Learning what a bacterial enzyme surface asks of a small binder

The target is an aminotransferase class III-fold enzyme from bacteria, or possibly one domain of it. Enzymes of this family work with the cofactor pyridoxal phosphate.

Target sequence: MGRTGKWFAHQWADIVPDVMTLAKGLAGGLPIPRPPAEIEPGADAVAVLAGRARVMTVSGEDATRPFVEGARQALDVARRRGIRIAVLKEGSPSCGSGYVYDGSFSGRRLPGVGVTARLLAEAGVRVFSEHQWAEAAACLARLEAGDGV

The binder is a minibinder of 67 residues.

Starting binder sequence: QDWVIFLDPDKKGKIKAYALNGEDYEDVIKILYELAKEKGYTPTPKKREVDNELEITLEENDKKKKQ

None of these binders has been made or tested; the structures and the effects on binding are all computed predictions.

In the starting model, the binder's first strand lies along a target strand, with Ile5 and Leu7 making backbone hydrogen bonds to the target's Val87 and Ile85. Between them, Phe6 fills a nonpolar pocket lined by the target's Ala74, Val77, Ala78, Ile83, Ala86 and Leu120. The binder's helix rests near the target's Trp12 and Trp133, and its later strands lie by the target's Val19, Arg80 and Arg81. Each mutant below is compared with the baseline, the best design so far, which at first is this one.

The first mutant puts valine in place of Leu7 and isoleucine in place of Leu20. Leu7 packs on the target's Ile85 and Leu140 besides its backbone bond; Leu20 packs on the target's Ala74. Does this pair of swaps give the binder better affinity for the target than the baseline has?

Prediction: No, poorer affinity. The model places neither new side chain with any assurance. Valine is shorter than leucine and may reach Leu140 less well, but the swaps came together, so neither can be blamed alone. The baseline stays.

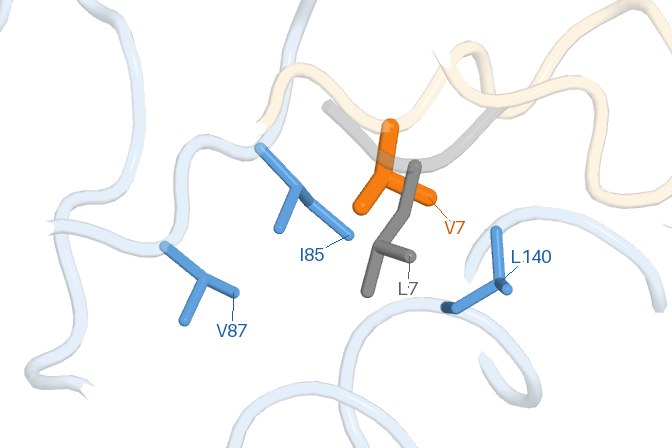
Close-up of valine in place of Leu7, old side chain gray and new one orange, with the target's Ile85, Val87 and Leu140 in blue. Only one of the repeated predictions is pictured each time, with dashes for its possible hydrogen bonds; a bond that most other predictions lack is treated as absent in the text.

Next, phenylalanine in place of Tyr33 and methionine in place of Glu53. Tyr33, on the helix, only grazes the target's Trp12. Glu53, on the fourth strand, packs on the target's Val77 and forms salt bridges with its Arg80 and Arg81. Tighter or looser binding after these swaps?

Prediction: Tighter. Phe33 now packs on the target's Gln11 and Trp12, while Met53 keeps Val77 but gives up both salt bridges. The binder's Tyr18 gains a hydrogen bond to Arg81. Less polar side chains probably suit these nonpolar neighbors, though the two effects can't be separated. Both swaps join the baseline.

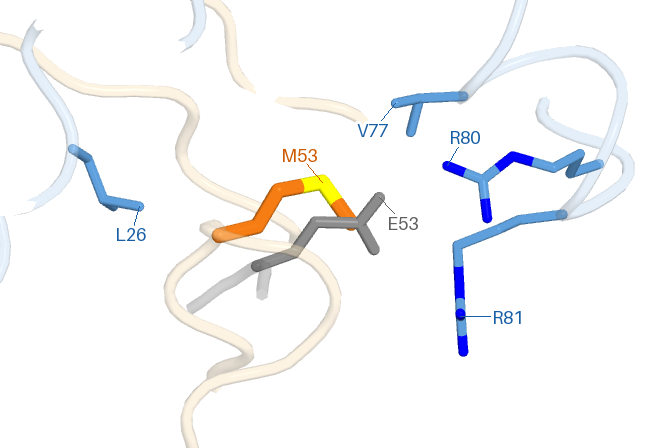
Close-up of methionine in place of Glu53, with the target's Leu26, Val77, Arg80 and Arg81.

Now serine in place of Glu23, a loop residue whose charge pairs with the target's Arg34. Relative to the baseline, would this swap be expected to raise or lower binding to the target?

Prediction: Neither; binding stays about the same. Ser23 holds no lasting contact, the binder shifts a little, and Leu20 picks up the target's Val77. The lost salt bridge was perhaps worth little here. The baseline stays.

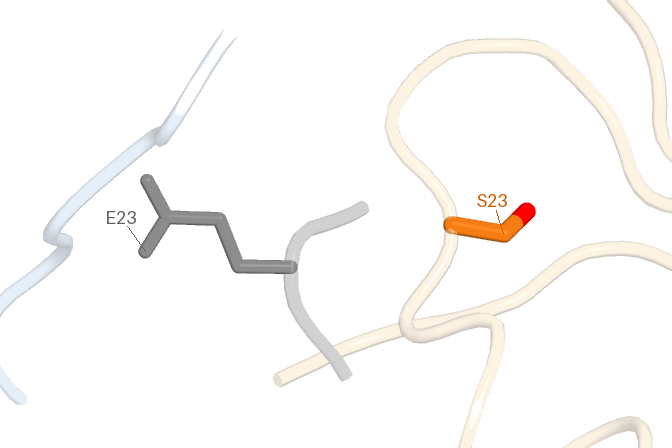
Close-up of serine in place of Glu23, the old binder laid onto the new pose, with no target residue close enough to be drawn.

The next mutant has phenylalanine in place of Leu58, a fourth-strand residue without a lasting target contact. Does it give the binder better affinity for the target than the baseline has?

Prediction: No, about equal affinity. Phe58 finds no lasting contact either, which probably explains the small effect. Two hydrogen bonds disappear elsewhere, from Gln1's backbone to the target's Lys89 and from Tyr18 to Arg81, with no visible penalty. The baseline stays.

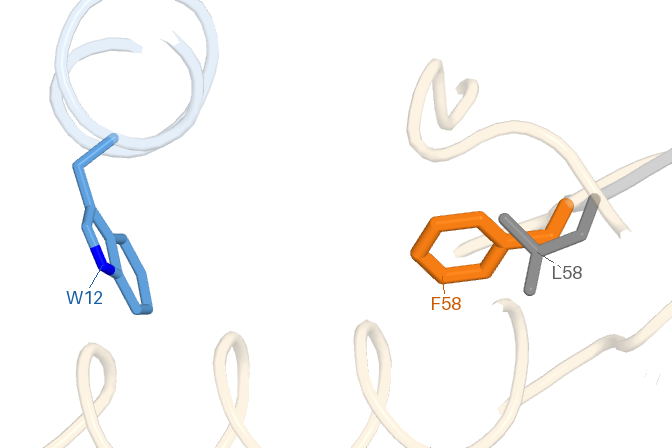
Close-up of phenylalanine in place of Leu58, with the target's Trp12.

Consider valine in place of Ile5, on the first strand, where the contact is a backbone-to-backbone hydrogen bond with the target's Val87. Tighter or looser binding?

Prediction: Neither, really. The backbone bond survives, and valine is only slightly smaller than isoleucine and just as nonpolar, so little has likely changed. The baseline stays.

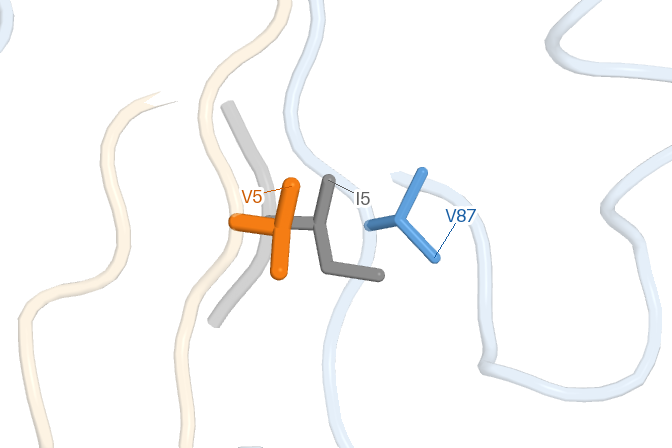
Close-up of valine in place of Ile5, with the target's Val87.

Back to Leu7, now with tyrosine in its place. The leucine packs on the target's Ile85 and shares a backbone hydrogen bond with it. Would this swap be expected to raise or lower binding relative to the baseline?

Prediction: Lower it, by a large margin. The model cannot settle where Tyr7 goes. Tyrosine is much bulkier than leucine and carries a polar hydroxyl, so it probably fits this spot poorly. The baseline stays.

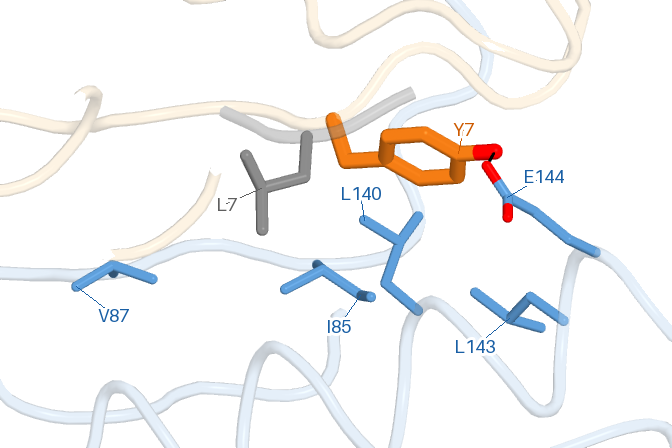
Close-up of tyrosine in place of Leu7, with the target's Ile85, Val87, Leu140, Leu143 and Glu144.

On the helix, leucine takes the place of Glu34, which lies against the target's Trp133. Does this mutant have better affinity for the target than the baseline?

Prediction: Yes, better affinity. Leu34 packs on the same Trp133, and only Gln1's backbone bond to Lys89 is lost. A nonpolar side chain likely suits the face of a tryptophan better than a charged one. Leu34 joins the baseline.

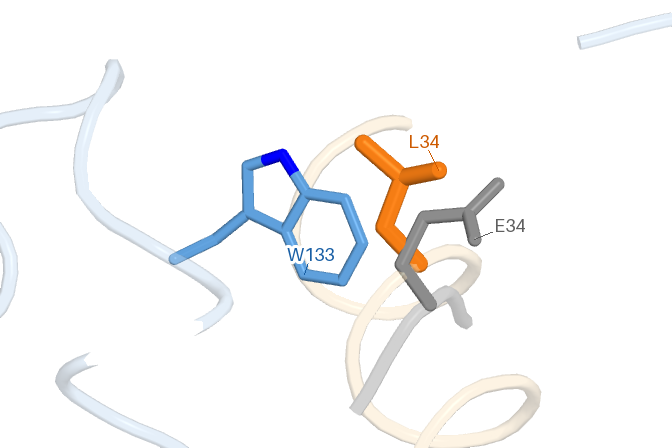
Close-up of leucine in place of Glu34, with the target's Trp133.

Next comes glutamate in place of Asp51, a loop residue forming salt bridges with the target's Arg80 and Arg81. Tighter or looser?

Prediction: Neither, really. Glu51 keeps both salt bridges, as might be expected from a side chain of the same charge and one carbon more. Met53 also gains contact with Arg81, and the binder's Arg48 no longer crowds that like-charged residue. The baseline stays.

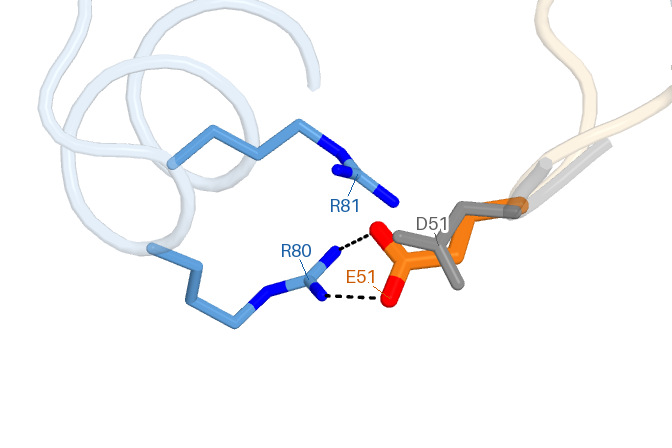
Close-up of glutamate in place of Asp51, with the target's Arg80 and Arg81.

This mutant pairs glutamine in place of Leu32 with threonine in place of Val50. Leu32, on the helix, packs on the target's Trp12; Val50, on the third strand, packs on its Arg81. Would the pair be expected to raise or lower binding?

Prediction: Lower it, and by a lot. Neither new residue has a position the model trusts. Both swaps put a polar group where a nonpolar one had been, which may be the trouble, but their shares can't be told apart. The baseline stays.

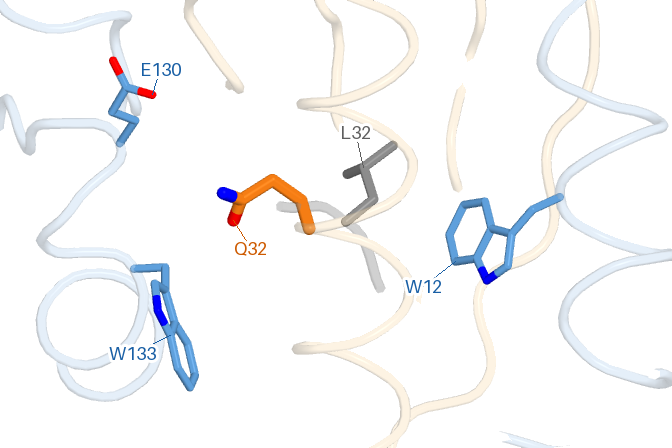
Close-up of glutamine in place of Leu32, laid onto the earlier design's pose, with the target's Trp12, Glu130 and Trp133.

Now aspartate in place of Glu38 and isoleucine in place of Leu54. Glu38 packs on the target's Trp133 and Ala137; Leu54 packs on its Asp18, Val19 and Leu22. Does this mutant have better affinity than the baseline?

Prediction: No, about equal affinity. Asp38, one carbon shorter, keeps Trp133 but loses Ala137. Ile54 trades its neighbors for Leu22, Ala23 and Leu26, while Tyr25 loses Val19. Gains and losses perhaps cancel. The baseline stays.

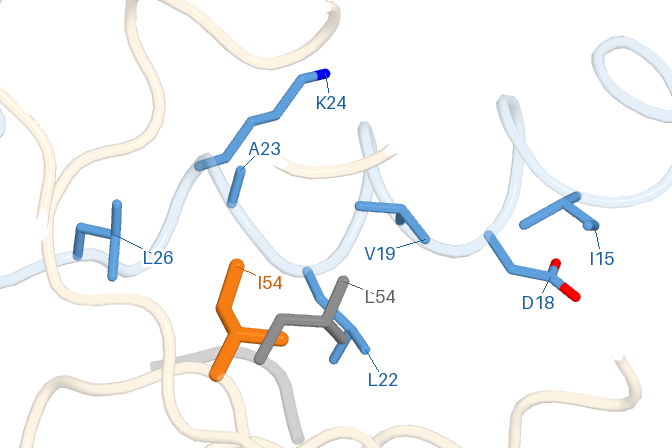
Close-up of isoleucine in place of Leu54, with the target's Ile15, Asp18, Val19, Leu22, Ala23, Lys24 and Leu26.

Leu7 again, this time replaced by glutamate. As before, the leucine packs on the target's Ile85 and bonds to it through the backbone. Tighter or looser binding?

Prediction: Looser, by a wide margin. Glu7 has no dependable position in the model. A negative charge is probably costly beside nonpolar Ile85. The baseline stays.

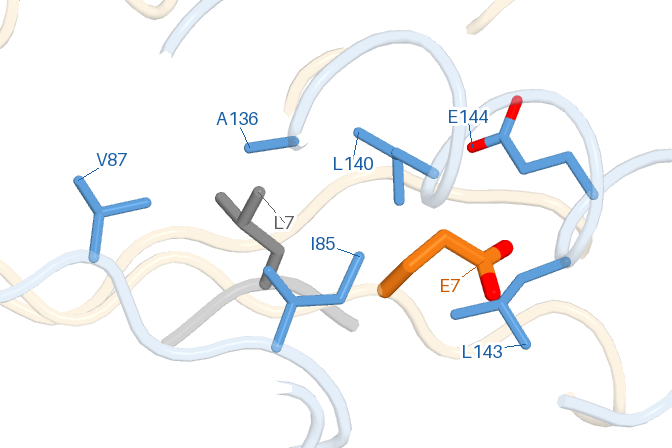
Close-up of glutamate in place of Leu7, with the target's Ile85, Val87, Ala136, Leu140, Leu143 and Glu144.

One residue along, tyrosine replaces Asp8, which just reaches the target's Ile83. Would this swap be expected to raise or lower binding relative to the baseline?

Prediction: Neither; binding is likely unchanged. Tyr8, larger and aromatic, does pack on Ile83, and Pro9 and Asp10 gain contacts with the target's Glu144. But the binder shifts, Tyr25 loses Val19, and Lys47 loses its salt bridge with the target's Asp18. These changes may offset one another. The baseline stays.

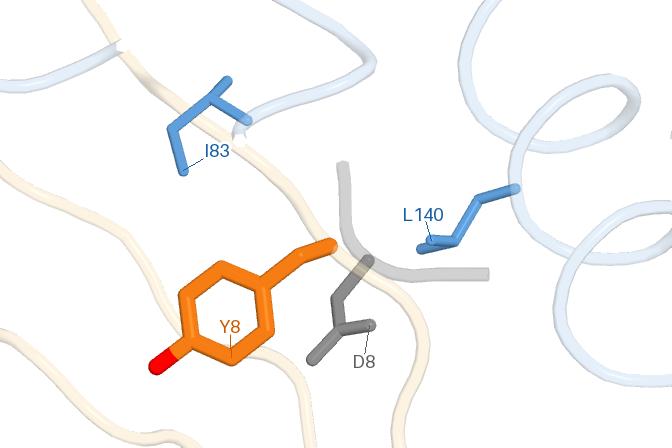
Close-up of tyrosine in place of Asp8, with the target's Ile83 and Leu140.

Asp51 returns, now replaced by glycine, which has no side chain to meet the target's Arg80 and Arg81. Does this mutant have better affinity than the baseline?

Prediction: No, about equal affinity. Both salt bridges vanish, and Arg48 again moves away from Arg81. These surface charge pairs perhaps add little overall. The baseline stays.

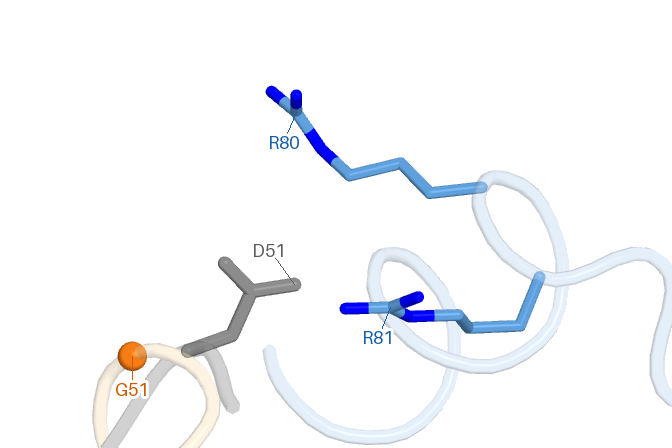
Close-up of glycine in place of Asp51, with the target's Arg80 and Arg81.

Next, alanine in place of Pro43, a loop residue lightly touching the target's Trp7 and Gln11. Tighter or looser?

Prediction: Looser. Ala43 keeps no lasting contact and the binder shifts. Glu23 regains its salt bridge with Arg34, but Tyr25 loses the target's Met20 and Ile31 loses its Glu130. Proline is more rigid than alanine, so the loop may hold its shape less well. The baseline stays.

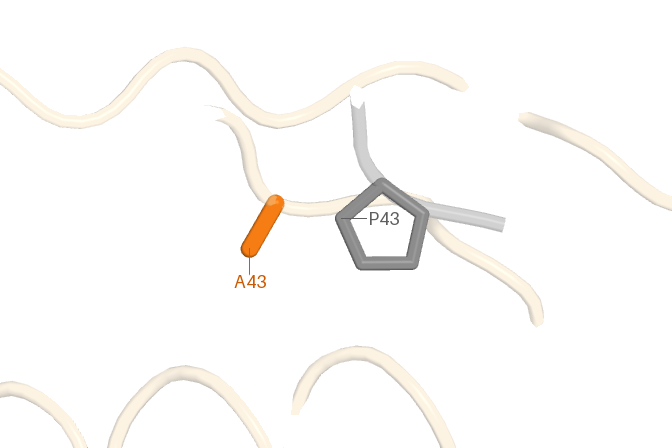
Close-up of alanine in place of Pro43, the old binder laid onto the new pose, with no target residue close enough to be drawn.

This mutant carries aspartate in place of Gln1, which has no lasting contact, and leucine in place of Phe6, which still fills the pocket described at the start. Would the two swaps be expected to raise or lower binding?

Prediction: Neither; about the same. Leu6 keeps only Val77 and Ile83 of the pocket's six residues, so the contacts alone don't explain the result. Asp1 comes near the target's positively charged Arg34 and Lys89, which might compensate, but the pair can't be untangled. The baseline stays.

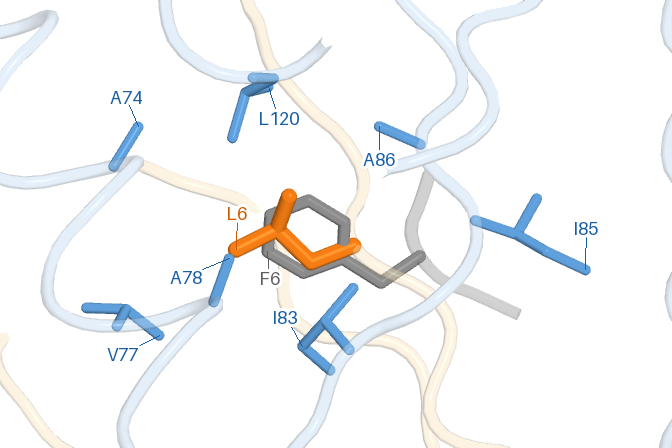
Close-up of leucine in place of Phe6, with the target's Ala74, Val77, Ala78, Ile83, Ile85, Ala86 and Leu120.

Two loop swaps follow: alanine in place of Gly22, which grazes the target's Ala23, and methionine in place of Tyr41, which grazes its Glu144. Does this mutant have better affinity than the baseline?

Prediction: Yes, better affinity. Yet Ala22 still only grazes Ala23, and Met41 merely brushes Phe8. Elsewhere Glu23 gains the target's Ala27, Lys47 its Leu22 and Met53 its Arg81. The direct contacts don't show why the pair helps, or which swap matters. Both join the baseline.

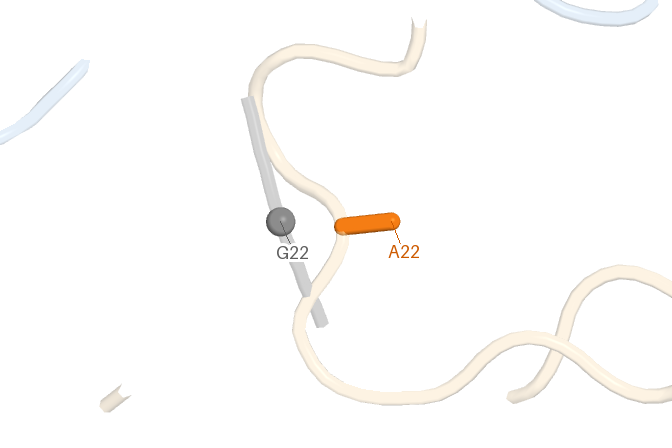
Close-up of alanine in place of Gly22, with no target residue close enough to be drawn.

Now two helix residues change at once: leucine in place of Phe33, which packs on the target's Phe8 and Trp12, and tryptophan in place of Leu34, which packs on its Trp133. Tighter or looser?

Prediction: Looser, by a large amount. Leu33 loses both aromatic partners and touches Ile15 instead. Trp34 keeps Trp133 and adds Trp7, so lost contact at that position isn't the explanation. Losing an aromatic ring at 33 may hurt, as may the extra bulk at 34; the mutant can't say which. The baseline stays.

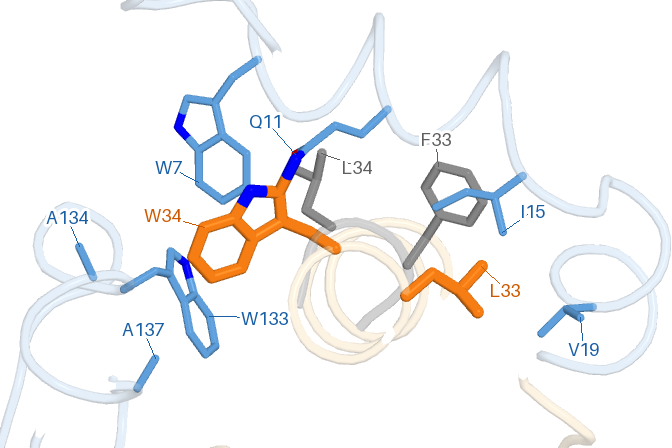
Close-up of leucine in place of Phe33 and tryptophan in place of Leu34, the old binder laid onto the new pose, with the target's Trp7, Gln11, Ile15, Val19, Trp133, Ala134 and Ala137.

Here valine takes the place of Lys47, a third-strand residue packing on the target's Asp18 and Leu22. Would this swap be expected to raise or lower binding relative to the baseline?

Prediction: Raise it, most likely. Val47 keeps both neighbors and adds the target's Val19. A nonpolar side chain probably suits Val19 and Leu22 better than a charged one. Nearby, Pro45 gains Trp12 and Leu54 gains Ala23. Val47 joins the baseline.

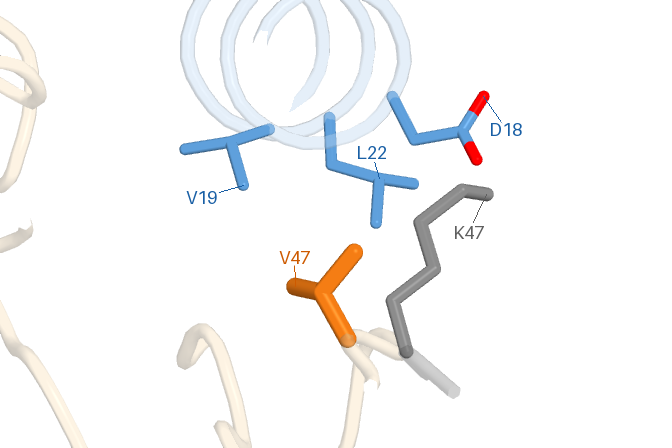
Close-up of valine in place of Lys47, with the target's Asp18, Val19 and Leu22.

That baseline is the best design overall, predicted to bind far better than the start. It carries Ala22, Phe33, Leu34, Met41, Val47 and Met53.

Final binder sequence: QDWVIFLDPDKKGKIKAYALNAEDYEDVIKILFLLAKEKGMTPTPKVREVDNMLEITLEENDKKKKQ

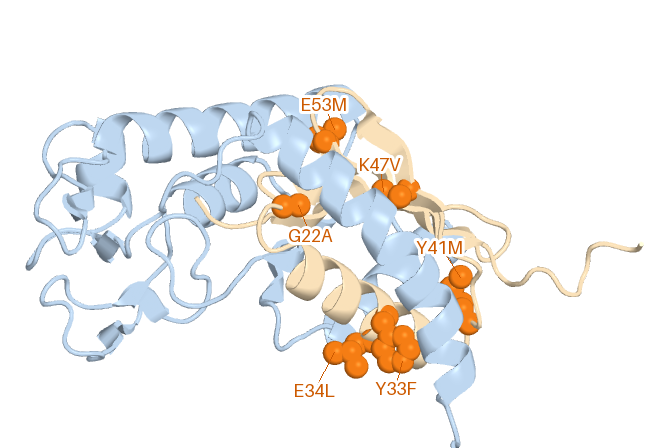
The whole final complex, target pale blue and binder pale orange, with the side chains that differ from the start as orange spheres.

What does this target want from a binder? The predictions favor a first strand paired with the target's Ile85 and Val87. Position 7 is the strictest: leucine stays best, tyrosine and glutamate are both predicted to cost a great deal, and valine did worse in a paired mutant. Position 5 accepts isoleucine or valine. Phenylalanine at 6 fills its pocket, though leucine held even alongside a second swap.

On the helix, the predictions favor nonpolar side chains facing the target's tryptophans: leucine at 34, and probably leucine at 32 and phenylalanine at 33, where the evidence comes from paired swaps. Valine at 47 suits the nonpolar patch around Val19 and Leu22, and proline is worth keeping at 43. Methionine at 53, alanine at 22 and methionine at 41 came in with partners, so their own worth is unsettled.

Salt bridges at the edge look optional: losing those at 23 or 51 changed little. What the predictions advise against is charge or excess bulk at position 7, and probably polar side chains where the helix meets Trp12.